# An antibody Fv against a Prevotellaceae TPR-repeat protein

A single tryptophan, the only one in the target sequence, sat on a helix at the binding site, near a loop running through serine, proline and tyrosine. The target was a putative TPR-repeat-containing protein from Prevotellaceae, and the binder was an antibody Fv. All structures and binding effects described here were computed, and none was measured.

Target sequence: MKRNEERIAQLETELSVSNEKLTEIRKSLMRNEAEMLAKQNEHMLFKEKHRELLIADLADTDVYKLYYTPNAVPSSADYHRLVEALNKAYNNFTKRLKEFYPDINDNEVWICCMVKAGLSSKEICNISPYSYSSLGMAKSRLYFKMFQKKGGAKDLDHFIKEL

Starting design: VH: EVQLLESGGGLVQPGGSLRLSCAASGFTISDADMGWVRQAPGKGLEWVSSIKDIGGNIYYADSVKGRFTISRDNSKNTLYLQMNSLRAEDTAVYYCAKADVSLDSPAFAYWGQGTLVTVSS VL: DIQMTQSPSSLSASVGDRVTITCRASQYFFSFFNWYQQKPGKAPKLLIYSETTLQSGVPSRFSGSGSGTDFTLTISSLQPEDFATYYCQQTNAGYLTFGQGTKVEIK

Computed backbone of the complex, before any changes:
């Protein structure tokens, strides 16, 4: 009788201690999860700030200003400078473009670079051989080659801006 | 049907002026790249000037820059070339030309018959 | 300035011959390269645009090739109606340049 009552009291004490340990473990796990989420948020914010700074640096480059100058005639060297600047600002943009569509030709890469740089169709026509009509056709044909479905110049522009 | 009809050629003295016209039909003149190409007697083709379909950007060959002015009148669907300070070397047949809007590259697919300009004392 | 050097300046060939005309640009830009045919007393006619593409209505015996600064027009089997002068032309940022032309004479 007395021996059974002492054993029950001992088990109740052990259960209480075990429950306290379980509660402390849950608190520790919740704190660690919150810390991990906070670090993930800090990392995402840092990446966004870094990207914003790279894009701002693009706007200050001489090659970027040249492409926005009406009636400019960009050289082959200017094209390579634009590619370098875009790859720096947009995480290897031309590499990712060629990985998406390996059969892309140099004129098509150039159009995509000017779109990625933010030039409108009018602004592209100011510094290239393209007319407004021929540029629209070229963009539509590239979009069809990439996606095997009909689209307009706006559909190519949207894809390039999101890439 | 695209048609281009040049007019306004003739005989003019050195230092004189002349205005060429290119009456267009079958399209709206502001919708396409257009230009002037000349050919001196027995010689090759020489580009003179172009005007783009958007923004009206204008380009001139160095040989005519400052003396010639390209323009268009959308109400008359007509392209013009105003030629001032004419020289003997400006003697040529002047062709009006139009890009084909259905192409994905700029090329002069449509040509007029040409109009002769003779600059002689 | 871009200069176009076209070769040869003239040639004579027989009906059925393969004819090759070459053109070299002094510079390469992202530009378009075209070929024109002109018969005596007529306006030029666009044959090939964008280096290799035949204009509508142009016979398949005509072909264009090349890239960069070196371009070639080929007539695979010369016909009597191909007697003409041929011009290469480059467009760069709204500026156009013609080659000096190649006169093809039928023997």
């Amino acid at each position: 009788m007395k021996r059974n009552e002492e054993r029950i009291a001992q088990l109740e004490t052990e259960l209480s201690v075990s429950n306290e340990k379980l509660t402390e473990i849950r608190k520790s796990l919740m704190r660690n999860e919150a810390e991990m989420l906070a670090k993930q948020n800090e990392h995402m914010l840092f990446k966004e700030k870094h990207r914003e700074l790279l894009i701002a640096d693009l706007a200050d480059t001489d090659v970027y200003k040249l492409y926005y100058t009406p009636n400019a005639v960009p050289s082959s060297a200017d094209y390579h400078r634009l590619v370098e600047a875009l790859n720096k600002a947009y995480n290897n943009f031309t590499k990712r473009l060629k990985e998406f569509y390996p059969d892309i030709n140099d004129n098509e890469v150039w159009i995509c670079c000017m779109v990625k740089a933010g030039l409108s169709s009018k602004e592209i026509c100011n510094i290239s051989p393209y007319s407004y009509s021929s540029l629209g056709m070229a963009k539509s044909r590239l979009y069809f080659k990439m996606f095997q479905k009909k689209g307009g110049a706006k559909d190519l522009d949207h894809f390039i801006k999101e890439l | 049907e695209v048609q281009l009809l040049e007019s306004g050629g003739g005989l003019v003295q050195p230092g004189g002026s002349l205005r060429l016209s290119c009456a267009a039909s079958g399209f709206t003149i502001s919708d396409a790249d257009m230009g002037w190409v000349r050919q001196a007697p027995g010689k090759g083709l020489e580009w003179v000037s172009s005007i783009k379909d958007i923004g009206g950007n204008i380009y001139y060959a160095d040989s005519v820059k400052g003396r010639f002015t390209i323009s268009r009148d959308n109400s008359k669907n007509t392209l013009y070339l105003q030629m001032n300070s004419l020289r003997a070397e400006d003697t040529a047949v002047y062709y009006c030309a139009k890009a084909d809007v259905s192409l994905d590259s700029p090329a002069f697919a449509y040509w007029g018959q040409g109009t002769l300009v003779t600059v002689s004392s | 300035d871009i200069q176009m050097t076209q070769s040869p300046s003239s040639l004579s060939a027989s009906v059925g011959d393969r004819v090759t005309i070459t053109c070299r640009a002094s510079q390469y830009f992202f530009s378009f390269f075209n070929w024109y045919q002109q018969k005596p007393g007529k306006a030029p006619k666009l044959l090939i645009y964008s280096e290799t593409t035949l204009q509508s209505g142009v016979p398949s015996r005509f072909s264009g090739s090349g890239s960069g600064t070196d371009f070639t027009l080929t007539i695979s089997s010369l016909q009597p109606e191909d007697f003409a002068t041929y011009y290469c032309q480059q467009t760069n940022a709204g500026y156009l340049t013609f080659g000096q032309g190649t006169k093809v004479e039928i023997k």

Numbering runs sequentially along each chain and follows no antibody scheme. Binder residues carry the label VH or VL, and unlabelled residues belong to the target. Each variant was made from the running best, initially the starting design, and compared with it.

## 1. VH position 101

The variant with V to L at VH position 101, in CDR-H3, was predicted to lose affinity. Leucine, like valine, only grazed S133 and M137, so the added bulk found nothing to fill. VH K52 lost its hydrogen bond to the P129 backbone while VL F29 gained packing on Y79, shifts that did not clearly explain the loss.

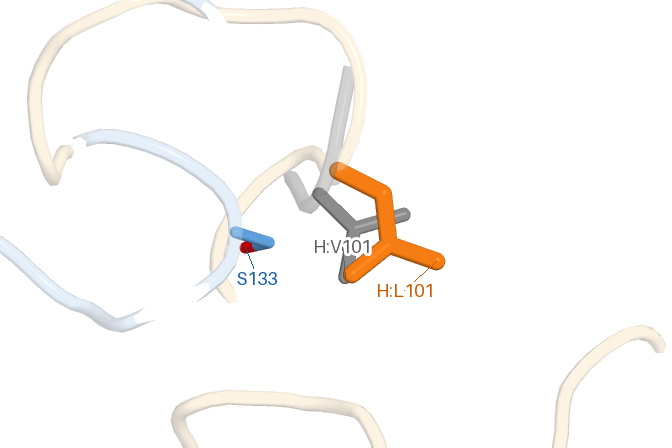
V to L at VH position 101 beside S133, with the old side chain gray, the new one orange and the target blue. Only one of the repeated predictions is pictured each time, with dashes for its possible hydrogen bonds; the text counts only contacts that most of the models share.

## 2. VH positions 53 and 104, VL position 95

This variant combined D to F at VH position 53, D to G at VH position 104 and Y to S at VL position 95. The predicted consequence for complex formation was a large loss, and no reliable binding geometry emerged. VH D53 had hydrogen-bonded to the backbone of Y132 and S133, VH D104 had formed a salt bridge with R141, and VL Y95 had only brushed V73. Removing both aspartates was a plausible cause, though neither was isolated.

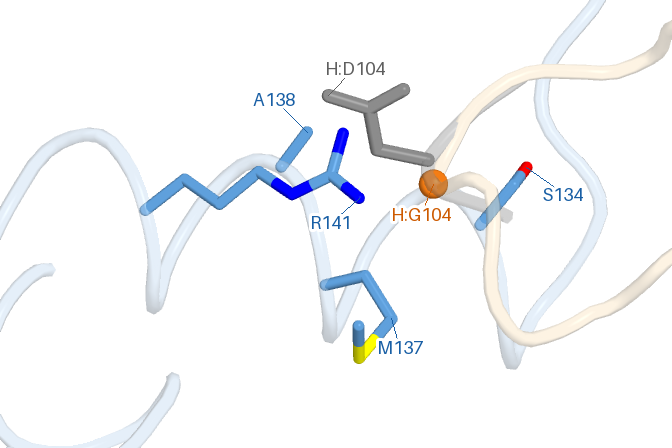
D to G at VH position 104, with S134, M137, A138 and R141.

## 3. VH position 102

With S to Y at VH position 102, the modelled interaction kept about the strength of the running best. Serine had skimmed M137, whereas tyrosine hydrogen-bonded to R141 through its backbone, a contact that needs no aromatic ring. The substitution was not retained.

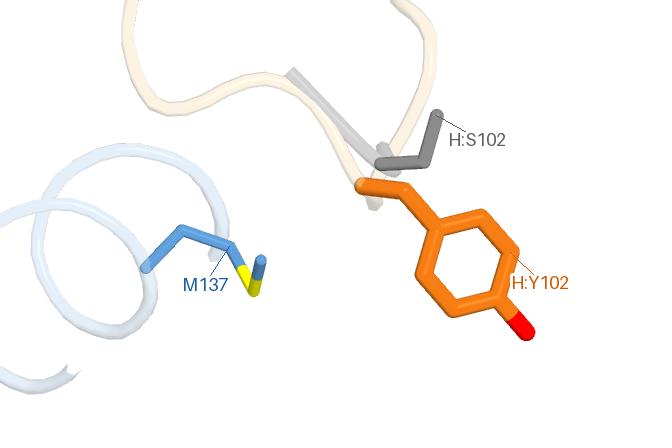
S to Y at VH position 102, beside M137.

## 4. VH position 101

The variant with V to N at VH position 101 was expected to roughly match the running best in affinity, and was set aside. Asparagine lay as loosely against S133 and M137 as valine had. The bond from VH K52 to P129 disappeared again, so its absence alone was unlikely to explain the leucine result.

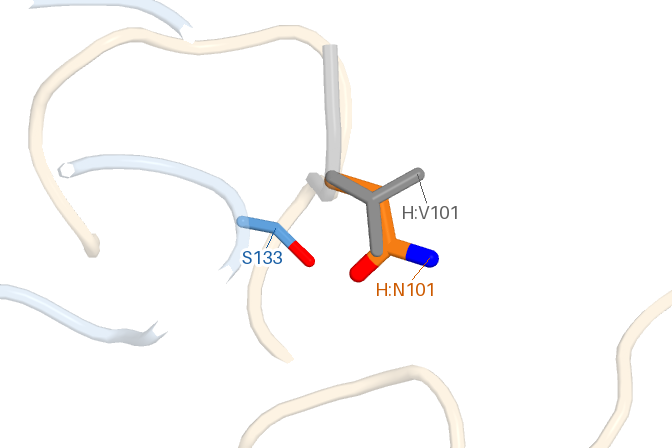
V to N at VH position 101, beside S133.

## 5. VH position 52

For K to N at VH position 52, in CDR-H2, the computed consequence was a large loss of binding, with no dependable model of the complex. Lysine had hydrogen-bonded to the backbone of S128, P129 and Y130. Its long side chain ends in a charged group well suited to backbone carbonyls, and the shorter, neutral asparagine probably could not replace it.

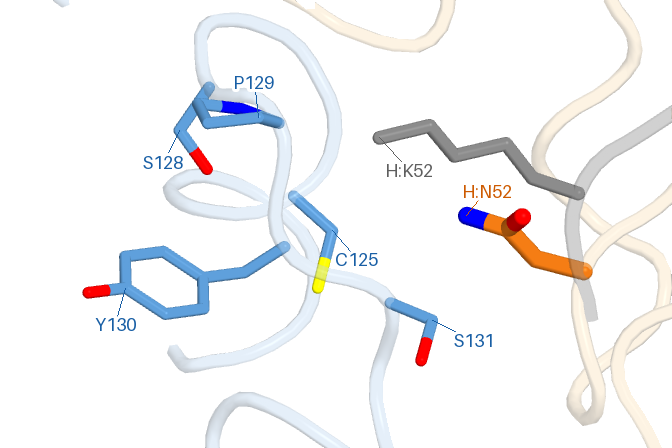
K to N at VH position 52, with C125, S128, P129, Y130 and S131.

## 6. VH position 106

The interaction made by the variant with P to I at VH position 106 lost predicted strength. Proline had rested against P129, which isoleucine scarcely reached. Nearby, VH D104 lost its packing on M137 and A138, and VH K52 lost its bond to P129. The proline ring may have held CDR-H3 in a shape that fitted the target.

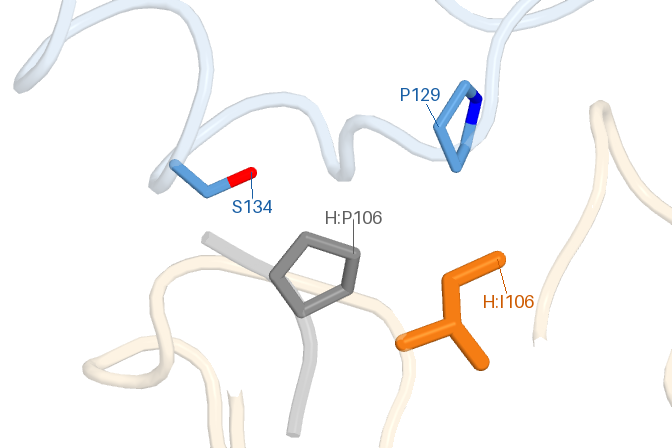
P to I at VH position 106, with P129 and S134.

## 7. VL position 93

The variant with A to L at VL position 93, in CDR-L3, was predicted to gain affinity and became the running best. Alanine had contacted V73 and S128, whereas leucine lay against N71, I127 and S128. Its longer nonpolar side chain probably filled the space beside I127. In CDR-L1, VL F29 gained W110, and VL F30 exchanged Y79 for S128 and P129.

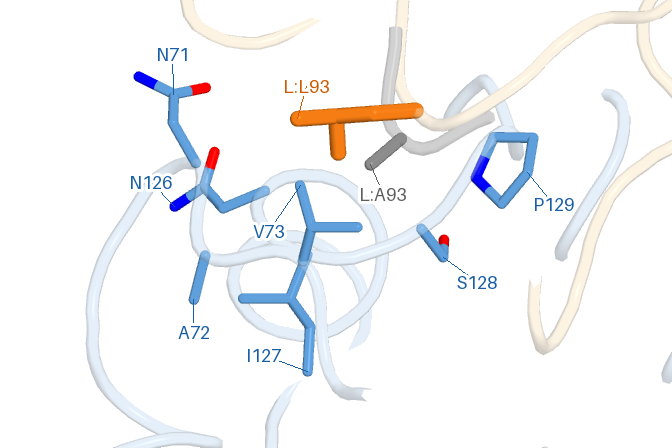
A to L at VL position 93, with N71, A72, V73 and N126 through P129.

## 8. VH position 55

For G to I at VH position 55, the modelled consequence was a large gain in binding, and the substitution was carried forward. Glycine had made only glancing contact with K122. Isoleucine nestled against K122, C125 and Y132, where a lysine stem, a cysteine and an aromatic ring offered nonpolar surface. Covering that patch apparently outweighed small losses elsewhere, including the bond from VH D53 to S133.

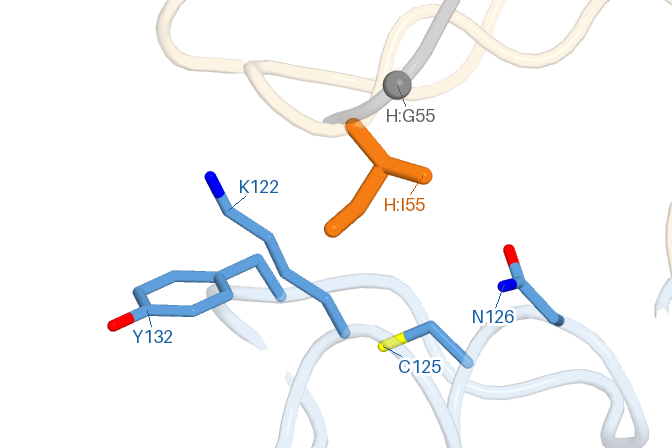
G to I at VH position 55, with K122, C125, N126 and Y132.

## 9. VH positions 55 and 104, VL position 30

With I to L at VH position 55, D to Q at VH position 104 and F to Y at VL position 30, the predicted interaction was far weaker, and the complex could not be placed reliably. The substitutions reshaped the side chain on the C125 patch, removed the charge facing R141, and added a hydroxyl to a ring that had lain against N107, W110, P129 and Y130. Their effects could not be separated.

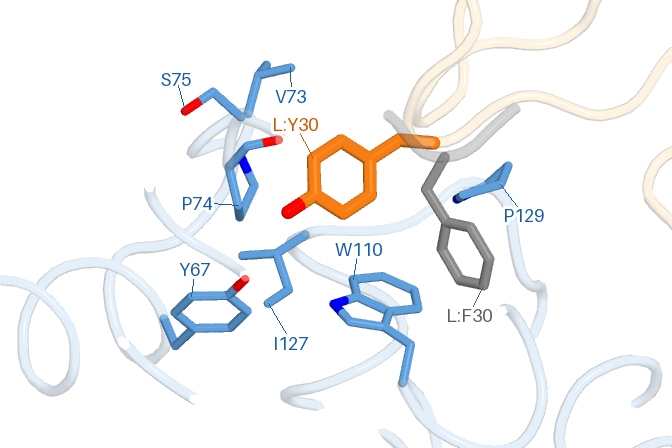
F to Y at VL position 30, laid onto the earlier design's pose, with nearby residues including V73, W110, I127 and P129.

## 10. VH positions 55 and 57, VL position 49

The variant with I to S at VH position 55, N to Q at VH position 57 and Y to Q at VL position 49 was expected to lose much affinity. The small, polar serine gave up the packing on K122, C125 and Y132. VH Q57 hydrogen-bonded to N71 instead of N126, and the framework residue VL Q49 lost a faint contact with R141. Given variant 8, the uncovered patch was the likeliest contributor.

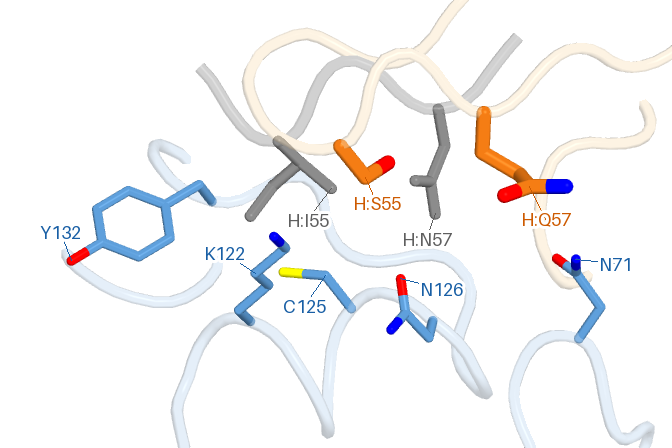
I to S at VH position 55 and N to Q at VH position 57, with N71, K122, C125, N126 and Y132.

## 11. VH position 102, VL positions 33 and 92

This variant joined S to Y at VH position 102, F to L at VL position 33 and N to R at VL position 92. The computed consequence for binding was a gain, and all three were carried forward. VL R92 packed against V73, which asparagine had only grazed. VH Y102 kept a backbone bond to R141 that serine was by then also making, and VL position 33 had no steady target contact before or after. CDR-L1 gained contacts with D106 and N107. Tyrosine alone had been neutral earlier, which pointed toward the VL substitutions without isolating either.

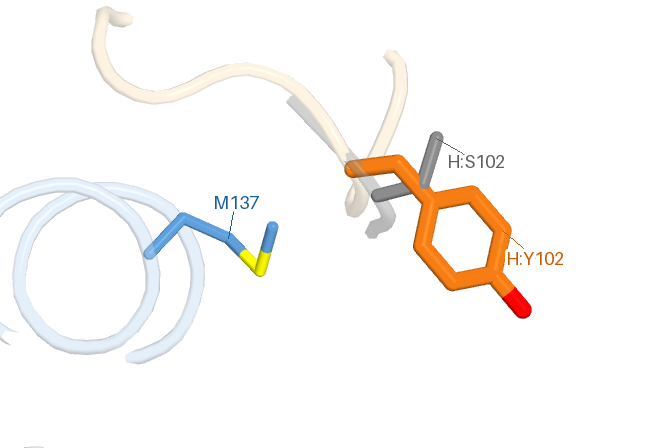
S to Y at VH position 102, beside M137.

## 12. VH positions 103 and 104, VL position 92

With L to I at VH position 103, D to G at VH position 104 and R to Y at VL position 92, the modelled interaction lost much of its strength. VH I103 gained a backbone bond to R141, and VL Y92 still packed against V73. Glycine, however, gave up the salt bridge and close packing on M137, A138 and R141, making it the leading suspect.

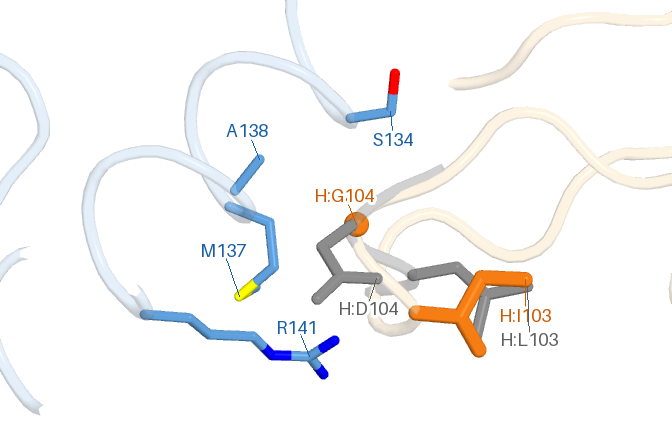
D to G at VH position 104 and L to I at VH position 103, with S134, M137, A138 and R141.

## 13. VH position 104

The variant with D to S at VH position 104 was predicted to keep about the same affinity, and aspartate stayed. Serine preserved the packing on M137 and A138 and replaced the salt bridge with a hydrogen bond to R141. The negative charge thus seemed dispensable when a small polar side chain maintained those contacts.

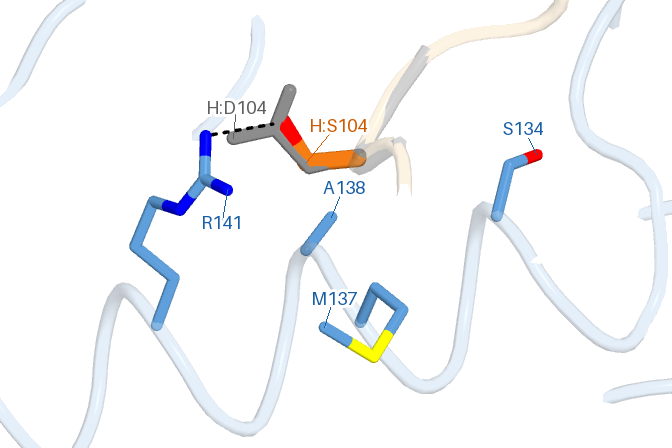
D to S at VH position 104, with S134, M137, A138 and R141.

## 14. VH position 104, VL positions 29 and 93

For D to G at VH position 104, F to E at VL position 29 and L to R at VL position 93, the expected consequence was a large loss of binding. Glycine again made only weak contacts, and glutamate abandoned the packing on W110 and P129. VL R93 retained leucine's partners and added hydrogen bonds to the backbone of N71 and A72. These evidently did not compensate, although arginine's own effect remained unknown.

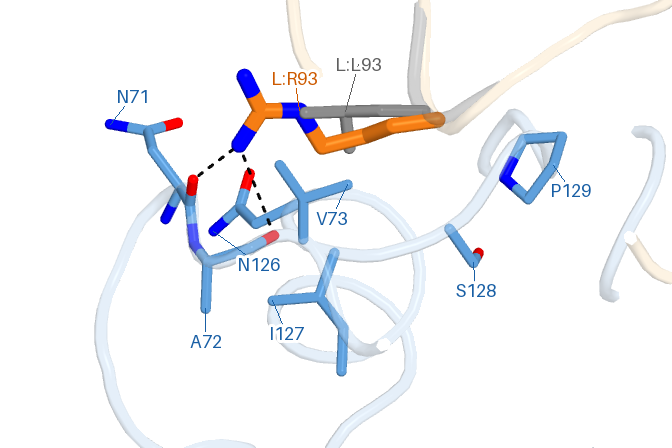
L to R at VL position 93, with N71, A72, V73 and N126 through P129.

## 15. VL position 28

The interaction made by the variant with Y to T at VL position 28 was predicted to be weaker. Tyrosine had hydrogen-bonded to D106, while threonine, probably too short, made no steady contact. VL F29 gained packing on S75, S76 and Y79, but VL F30, VL S31 and VL F32 lost contacts with D106, N107 and W110, respectively. Tyrosine may have helped to seat the whole loop.

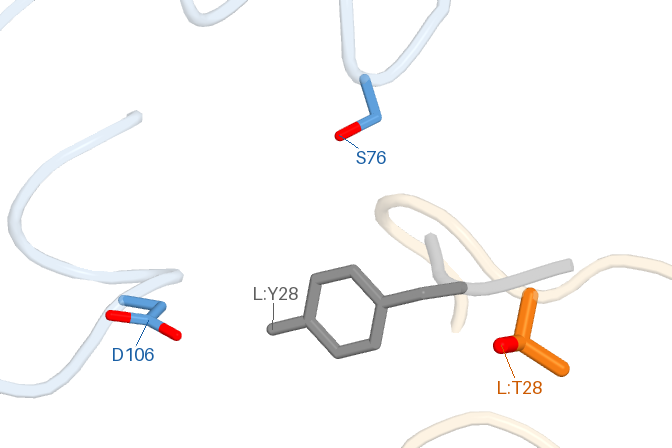
Y to T at VL position 28, with S76 and D106.

## The final design and the target's preferences

Variant 11 was the overall best, with a confidently modelled interface and far stronger predicted binding than the start. Its new residues were VH I55, VH Y102, VL L33, VL R92 and VL L93.

Final design: VH: EVQLLESGGGLVQPGGSLRLSCAASGFTISDADMGWVRQAPGKGLEWVSSIKDIIGNIYYADSVKGRFTISRDNSKNTLYLQMNSLRAEDTAVYYCAKADVYLDSPAFAYWGQGTLVTVSS VL: DIQMTQSPSSLSASVGDRVTITCRASQYFFSFLNWYQQKPGKAPKLLIYSETTLQSGVPSRFSGSGSGTDFTLTISSLQPEDFATYYCQQTRLGYLTFGQGTKVEIK

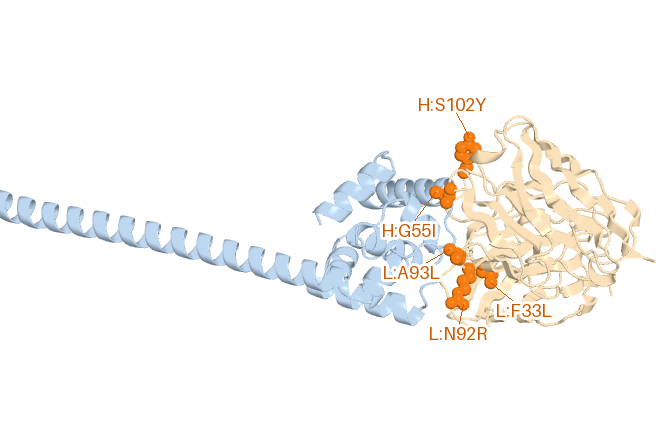
The whole final complex, with the target pale blue, the binder pale orange and the side chains that differ from the start as orange spheres.

The predictions favored nonpolar bulk where it met a matching surface: isoleucine at VH position 55 against K122, C125 and Y132, and leucine at VL position 93 beside I127. They favored keeping VH K52 for the target's loop backbone, VH P106 against P129 and VL Y28 for D106. VH position 104 accepted aspartate or serine facing R141. VH D53 by Y132, VL R92 on V73 and the phenylalanines at VL positions 29, 30 and 32 around W110 also carried the modelled interface, though none was tested alone.

The predictions disfavored shortening VH K52 or VL Y28, replacing VH P106 with isoleucine, and placing leucine at VH position 101. Glycine at VH position 104 and serine at VH position 55 also looked best avoided, although both were seen only alongside other substitutions.